Side-chain changes in a minibinder for a YCII-related protein

The target was a YCII-related domain-containing protein from Alphaproteobacteria: MLFVIYGIDKPDSPIRNRLIDQHRAHMDAGPIPVVASGPLMDDQGEQMVGSIIIVDCENRRTVDQVMVDEPFNVAGLYESLTINRWHQRVGKTWGASRKRVSVKLA

The starting design was a 90-residue minibinder: MDEEIERLVREFLLIIRAKRALARAAKALRDEMEAEGASEEEIEPPAEEFMEIHAELDARRVRVFAELRERMRAAGEEISQSDLYRLDQN

The predicted pose of the binder on its target:
Amino acid sequence: MLFVIYGIDKPDSPIRNRLIDQHRAHMDAGPIPVVASGPLMDDQGEQMVGSIIIVDCENRRTVDQVMVDEPFNVAGLYESLTINRWHQRVGKTWGASRKRVSVKLA
Amino acid sequence: MDEEIERLVREFLLIIRAKRALARAAKALRDEMEAEGASEEEIEPPAEEFMEIHAELDARRVRVFAELRERMRAAGEEISQSDLYRLDQN
């Protein structure tokens, strides 16, 4: 199951440059598999103005939980942030096998 | 060994819960300061303190999961971080 995380930065925010390493660590050391990710750019390709992140995840609640404490989101970078389930109709199919884990807590 | 796996799972869950609580507190403080007319210069120092604590918790999350995954694999099992986030929902 795929979700698209689409963020638009507040104008002229310094937060992206300040926290890019923390953002990458949060997403890349990966609570959920990221199948595609990158900044949105202005038309000149000079400034990063947002984010697109596509994740392979079982349910929306997990995606929401990961984004609640995601560094850009916590710091207030985004003017808008939307998360939608995405059906890939065209192109190479994305997805990863999931393994079931049985864990008992006392 | 089952006890060590259970301890590491519990520690991971506590870390992600602490990060979520921290994120909510950071947002609440920012919202309160903005409502009181604080400038971005006034908001930035406490926001940076929250982000430092968040980064420490995130690094610890990664280390705890690495240890948990190693022990699970030694027991013939595989685990992902998303499995642990699902466990937190239940």
């Amino acid at each position: 199951m795929l979700f698209v995380i689409y963020g638009i930065d507040k104008p002229d925010s310094p937060i992206r440059n300040r926290l890019i390493d923390q953002h990458r660590a949060h997403m890349d050391a990966g609570p959920i598999p990221v199948v595609a990710s990158g900044p949105l750019m202005d038309d000149q390709g000079e400034q990063m103005v947002g984010s697109i992140i596509i994740v392979d995840c079982e349910n929306r609640r997990t995606v929401d939980q990961v984004m609640v404490d995601e560094p850009f989101n916590v710091a207030g970078l985004y003017e808008s942030l939307t998360i939608n389930r995405w059906h890939q109709r065209v192109g190479k199919t994305w997805g990863a096998s999931r393994k079931r884990v049985s864990v008992k807590l006392a | 060994m089952d006890e060590e796996i259970e301890r590491l799972v519990r520690e991971f869950l506590l870390i992600i819960r602490a990060k979520r609580a921290l994120a909510r507190a950071a947002k609440a403080l920012r919202d309160e300061m903005e409502a009181e007319g604080a400038s971005e210069e006034e908001i930035e120092p406490p926001a940076e303190e929250f982000m430092e604590i968040h980064a420490e918790l995130d690094a610890r999350r990664v280390r705890v999961f690495a240890e948990l995954r190693e022990r699970m694999r030694a027991a013939g099992e595989e685990i992902s971080q998303s499995d642990l986030y699902r466990l937190d929902q239940n």

The site combined helical surfaces with neighboring loops. Binder helix 1 lay against the target's H26, V68, D69 and V74, helix 2 reached R18, L19 and P71, and helix 3 covered P31, T62 and Q65. All structures and effects described here came from computation rather than experiment.

The first step, M51->L with N90->E, was predicted to boost binding. In binder helix 2, methionine had rested on the target's L19, P71 and V74. Leucine, also hydrophobic but branched, exchanged P71 for A75. Binder position 90 had no lasting contact, while binder R30 gained the target's G76 and binder E34 paired with its K10. Leucine plausibly suited this nonpolar patch, though its contribution was not isolated. Both substitutions were kept.

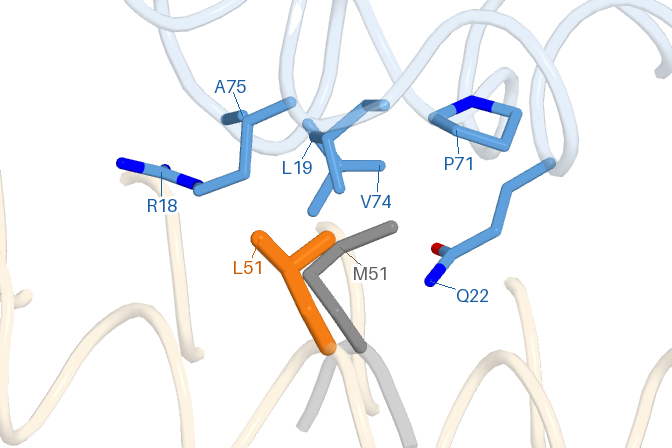
M51->L near the target's L19, P71, V74 and A75, with the old side chain gray, the new one orange and target residues blue. These views use one predicted model apiece and draw its polar contacts as dashes; the text goes by what most predictions agree on, which may be fewer bonds.

Next, K27->R with S80->E was predicted to be advantageous. Lysine in helix 1 had no steady partner, whereas arginine, with its longer reach, hydrogen-bonded to the backbone of the target's N73. The loop glutamate only grazed the target's R98. Binder F50 also took over the target's V74 from binder L51. The credit could not be divided, and both substitutions were carried forward.

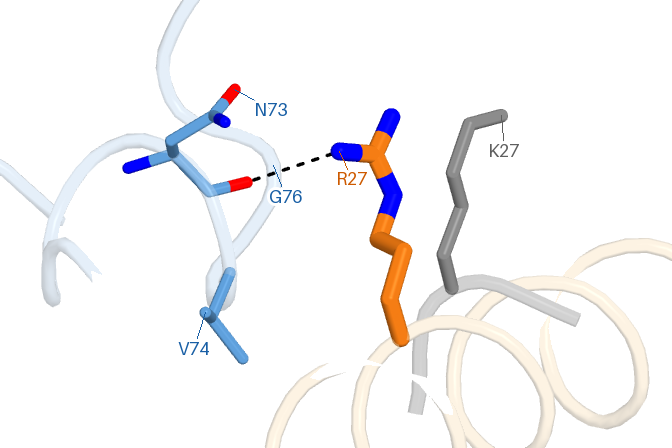
K27->R beside the target's N73, V74 and G76.

D58->L, made alone, was predicted to boost binding further. The aspartate in helix 2 had scarcely reached the target's H26, but leucine settled against both H26 and A29. A ring face and a methyl group probably favored a hydrocarbon neighbor over a carboxylate, which is costly to strip of water. Leucine joined the best design so far.

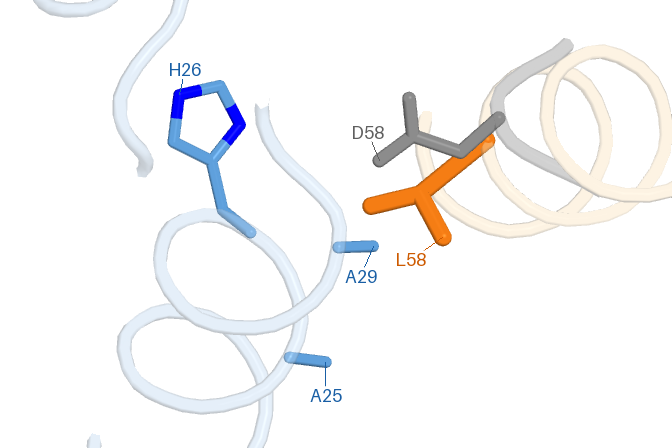
D58->L with the target's A25, H26 and A29.

I16->R with S82->E was predicted to diminish binding sharply. Arginine gave helix 1 a new contact with the target's Q65, and glutamate in helix 3 brushed the target's C57, N59 and T62 as well as P31. However, binder R27, R61 and D88 lost hydrogen bonds to the target. The added charged bulk may have disturbed the fit, and the pair was dropped.

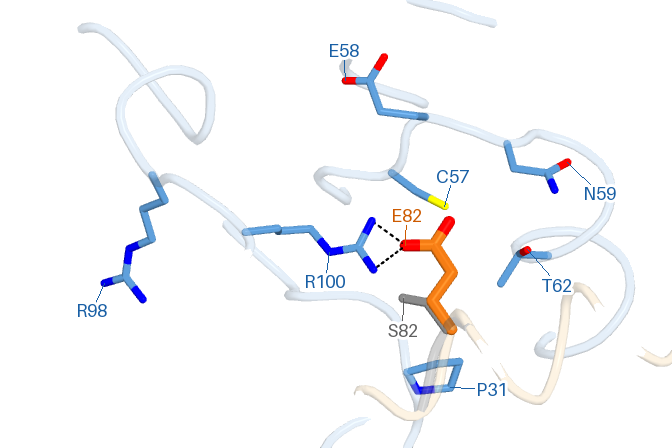
S82->E among the target's P31, C57, E58, N59 and T62.

For A23->L with H54->F, the prediction was severely damaging. Alanine in helix 1 had sat against the target's D69, which histidine in helix 2 just reached. With both replaced, the complex could not be modelled reliably. Larger hydrophobic groups may have crowded the aspartate, but no contacts could be read to support this. Neither was kept.

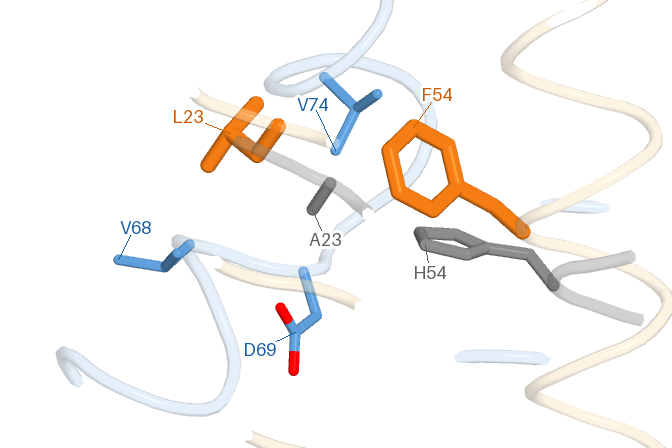
A23->L and H54->F near the target's V68, D69 and V74.

E40->Y was predicted to be tolerated, with no clear gain. Tyrosine in helix 2 preserved the glutamate's contact with the target's P14 but gave up its salt bridge to R18. An aromatic ring against proline may have offered some compensation. Glutamate stayed.

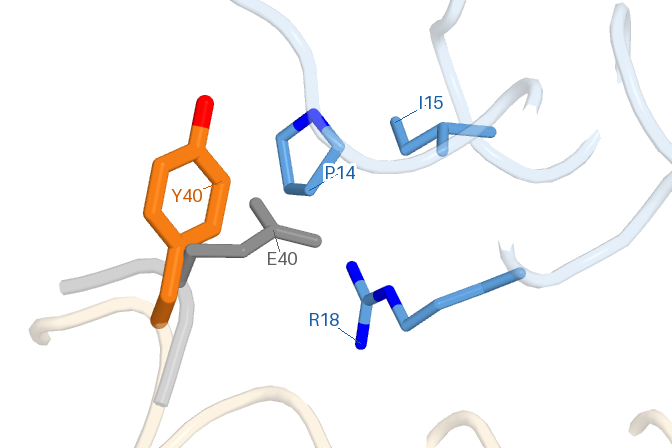
E40->Y beside the target's P14, I15 and R18.

Predicted binding hardly moved with R24->D. Both residues merely skimmed the target's V68 from helix 1, which probably explains why reversing the charge mattered so little. Binder R27 moved its hydrogen bond from the target's N73 backbone to that of V68. The substitution was not adopted.

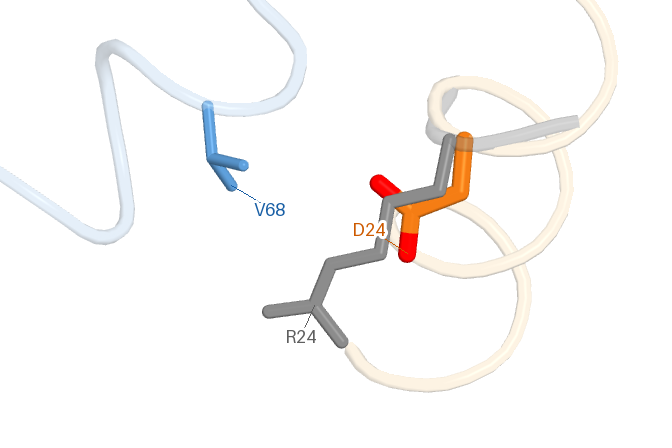
R24->D next to the target's V68.

K19->R with E77->L was predicted to diminish binding. Lysine in helix 1 had both lain against the target's D69 and formed a salt bridge with it. Arginine retained the bridge and hydrogen-bonded to the target's H26, but lost the packing. Binder loop position 77 remained without a stable partner. Lysine may have fitted more snugly, although either substitution could have been responsible, and both were discarded.

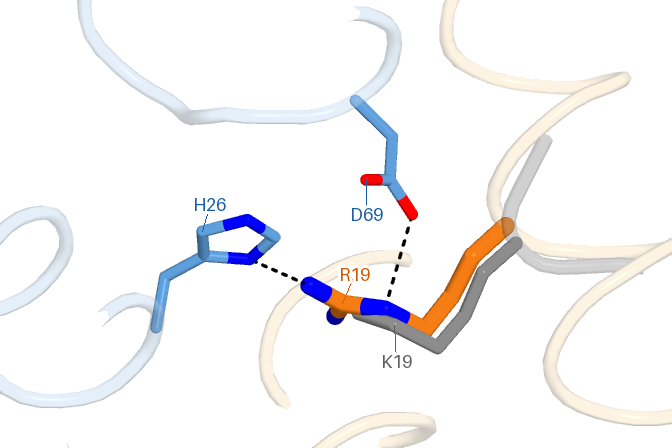
K19->R with the target's H26 and D69.

The step combining L87->Y and Q89->Y in helix 3 was predicted to be highly damaging. Where leucine had grazed the target's L105, tyrosine 87 rested on V103 and L105 and hydrogen-bonded to the V103 backbone. Tyrosine 89 kept most of the glutamine's interactions, including hydrogen bonds to the target's N59 and T62, but lost the one to Q65. With contacts also gained elsewhere, the size of the decline was not explained. The pair was rejected.

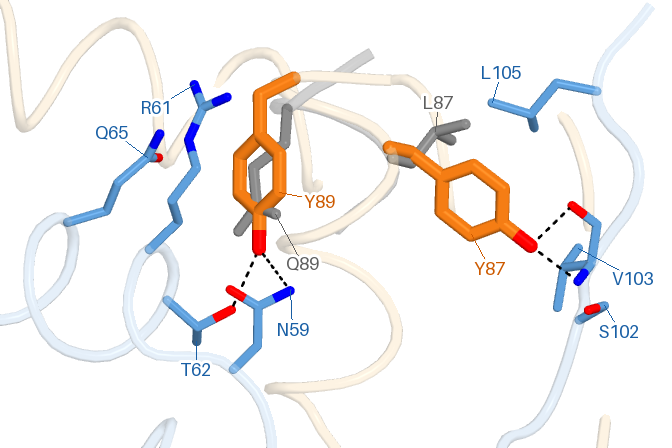
L87->Y and Q89->Y with the target's N59, R61, T62, Q65, V103 and L105.

A23->W on its own was predicted to diminish binding greatly. Tryptophan kept the alanine's contact with the target's D69 and added V74. Yet binder E40 and E44 lost their salt bridges to the target's R18, and binder R30 came near the similarly charged K10. The large ring probably wedged the binder out of register, a reading consistent with the earlier leucine at this position. Alanine remained.

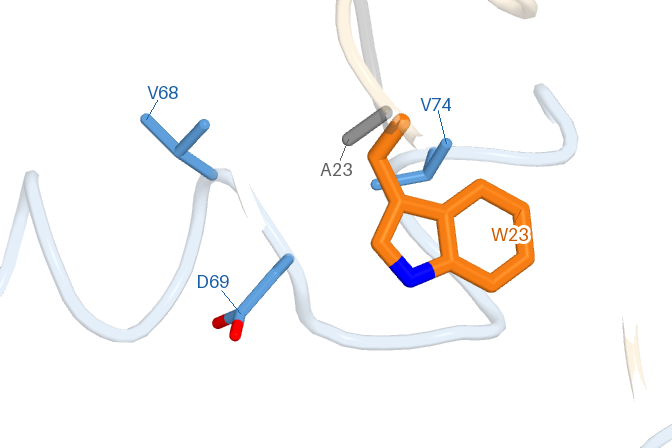
A23->W against the target's V68, D69 and V74.

E44->Q with R69->K, both in helix 2, was predicted to be neutral. Glutamine still lay along the target's R18 but, being uncharged, could not form the salt bridge. Binder position 69 had no persistent contact either way. Binder E40 may have sufficed as the arginine's charge partner. Neither substitution was retained.

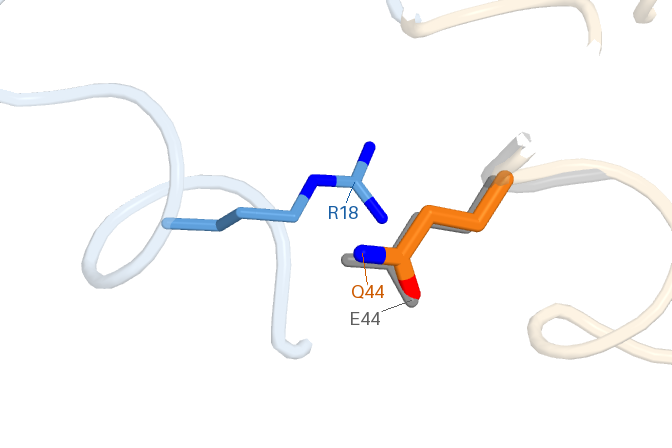
E44->Q beside the target's R18.

Shortening a helix 2 side chain with E48->D left predicted binding about the same. Although this glutamate had paired with the target's R18 in the starting design, it had no steady contact in the best design so far, and neither did aspartate. Binder L58 slipped off the target's A29 without evident cost. The substitution was set aside.

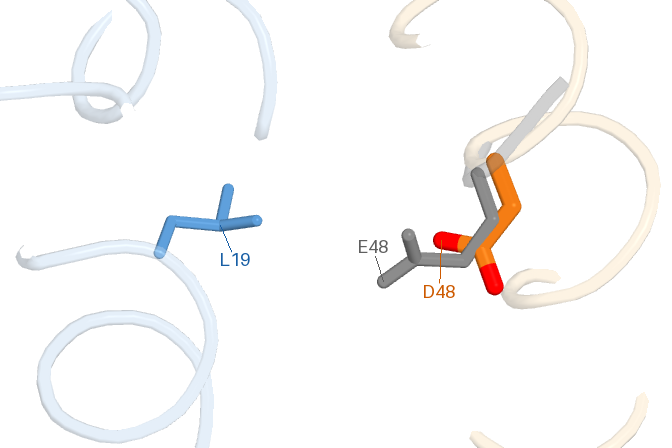
E48->D near the target's L19.

R27->K with H54->N was predicted to be tolerated. Lysine gave up the hydrogen bond to the target's N73, while asparagine turned the histidine's glancing contact into a hydrogen bond with the target's D69 backbone. Binder E40 also lost its bridge to the target's R18. Gains and losses may have balanced, and the pair was not taken forward.

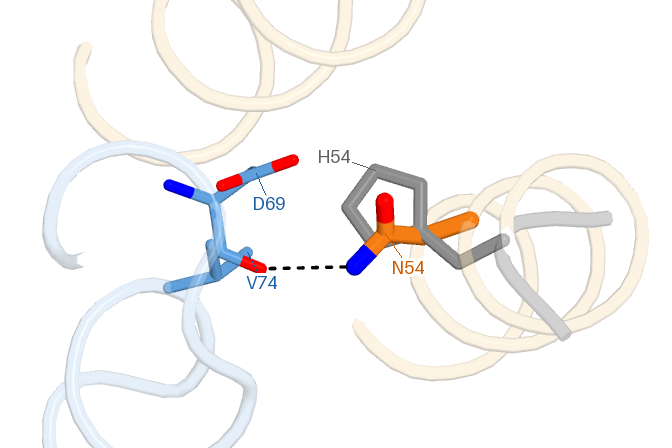
H54->N with the target's D69 and V74.

A drop in binding was predicted for L58->N with E80->Q. Asparagine left the target's A29 and only brushed H26, much like the original aspartate. Glutamine lost the faint contact with the target's R98, and binder L51 came off the target's L19. This fitted a preference for a nonpolar residue at binder position 58, though the two effects were not separated. Both were dropped.

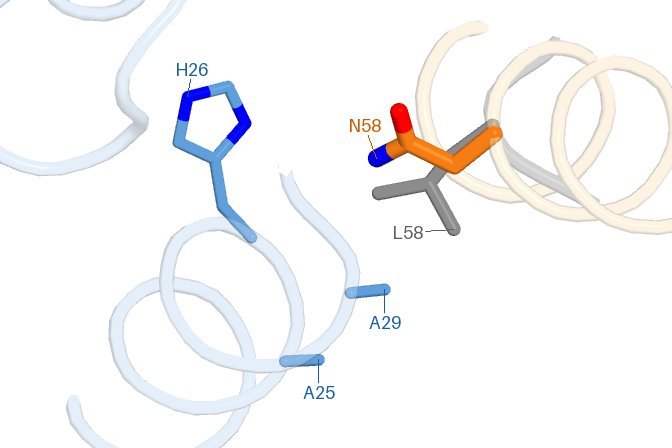
L58->N near the target's A25, H26 and A29.

E44->D with E48->R made little predicted difference. The shorter aspartate lost the salt bridge and hardly reached the target's R18, and arginine, like the glutamate it replaced, found no regular partner. This edge of helix 2 seemed permissive, but the best design so far was unchanged.

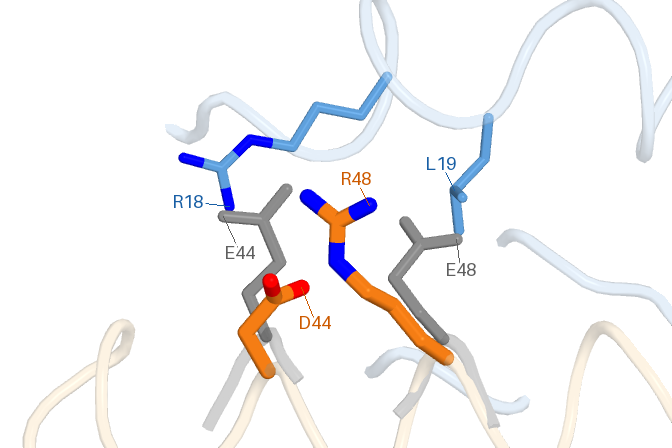
E44->D and E48->R near the target's R18 and L19.

E80->A with Y85->Q was predicted to be damaging. Tyrosine in helix 3 had spanned the target's P31, T62 and Q65, whereas glutamine met I32 and T62. Alanine no longer reached the target's R98. The binder shifted, bringing its F12 and I16 onto the target's A29 to P31 stretch while binder R27 and R30 lost their hydrogen bonds. The ring may have helped hold the orientation, and the pair was discarded.

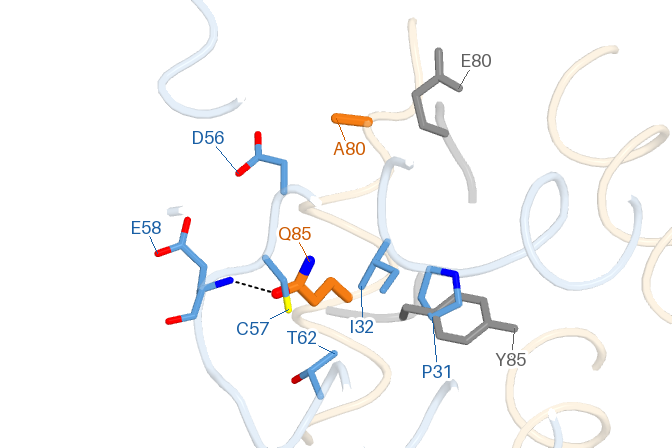
E80->A and Y85->Q near the target's P31, I32 and T62, with the old binder overlaid on the new pose.

With R27->Y and Y85->N, predicted binding was diminished substantially. Tyrosine 27 lay on the target's V68, N73 and V74, hydrogen-bonding to N73 and the V68 backbone. Asparagine 85 hydrogen-bonded to the target's P31 backbone but packed only against T62, and binder D88 and Q89 lost their bonds to the target's Q65. Removing the ring at 85 again looked like a plausible cause, though it was never tested alone. Neither substitution was kept.

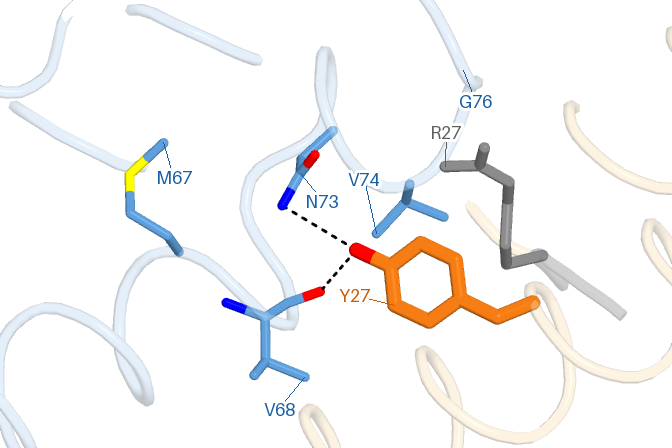
R27->Y with the target's V68, N73 and V74.

The best design overall came from the third step and carried K27->R, M51->L, D58->L, S80->E and N90->E. Its interface was modelled with confidence, and it was predicted to bind far better than the starting design.

Its sequence was: MDEEIERLVREFLLIIRAKRALARAARALRDEMEAEGASEEEIEPPAEEFLEIHAELLARRVRVFAELRERMRAAGEEIEQSDLYRLDQE

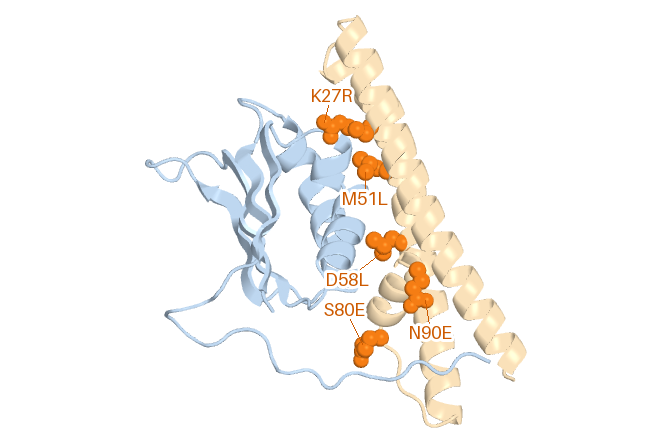
The final complex, with the target pale blue, the binder pale orange and side chains that differ from the start as orange spheres.

For this target, the predictions favored a hydrophobic residue at binder position 58 against the target's H26 and A29, the one gain traced to a single substitution. They also favored a small residue at binder position 23 beside the target's D69. With less certainty, since these came from paired substitutions, they favored binder L51 on the target's L19, binder K19 paired with D69, and binder Y85 across P31, T62 and Q65. Polar binder residues completed the interface: R27 reached the target's N73 backbone, D88 and Q89 bonded to Q65, and E40 and E44 flanked R18, although either salt bridge could be spared.

Binder positions 24 and 48 accepted changes with little predicted effect. The predictions argued against bulk at binder position 23, small polar replacements at 58 or 85, charged residues at 16 and 82 together, and paired tyrosines at 87 and 89. Extra contacts alone were a poor guide, since several designs that gained them were predicted to bind much more weakly.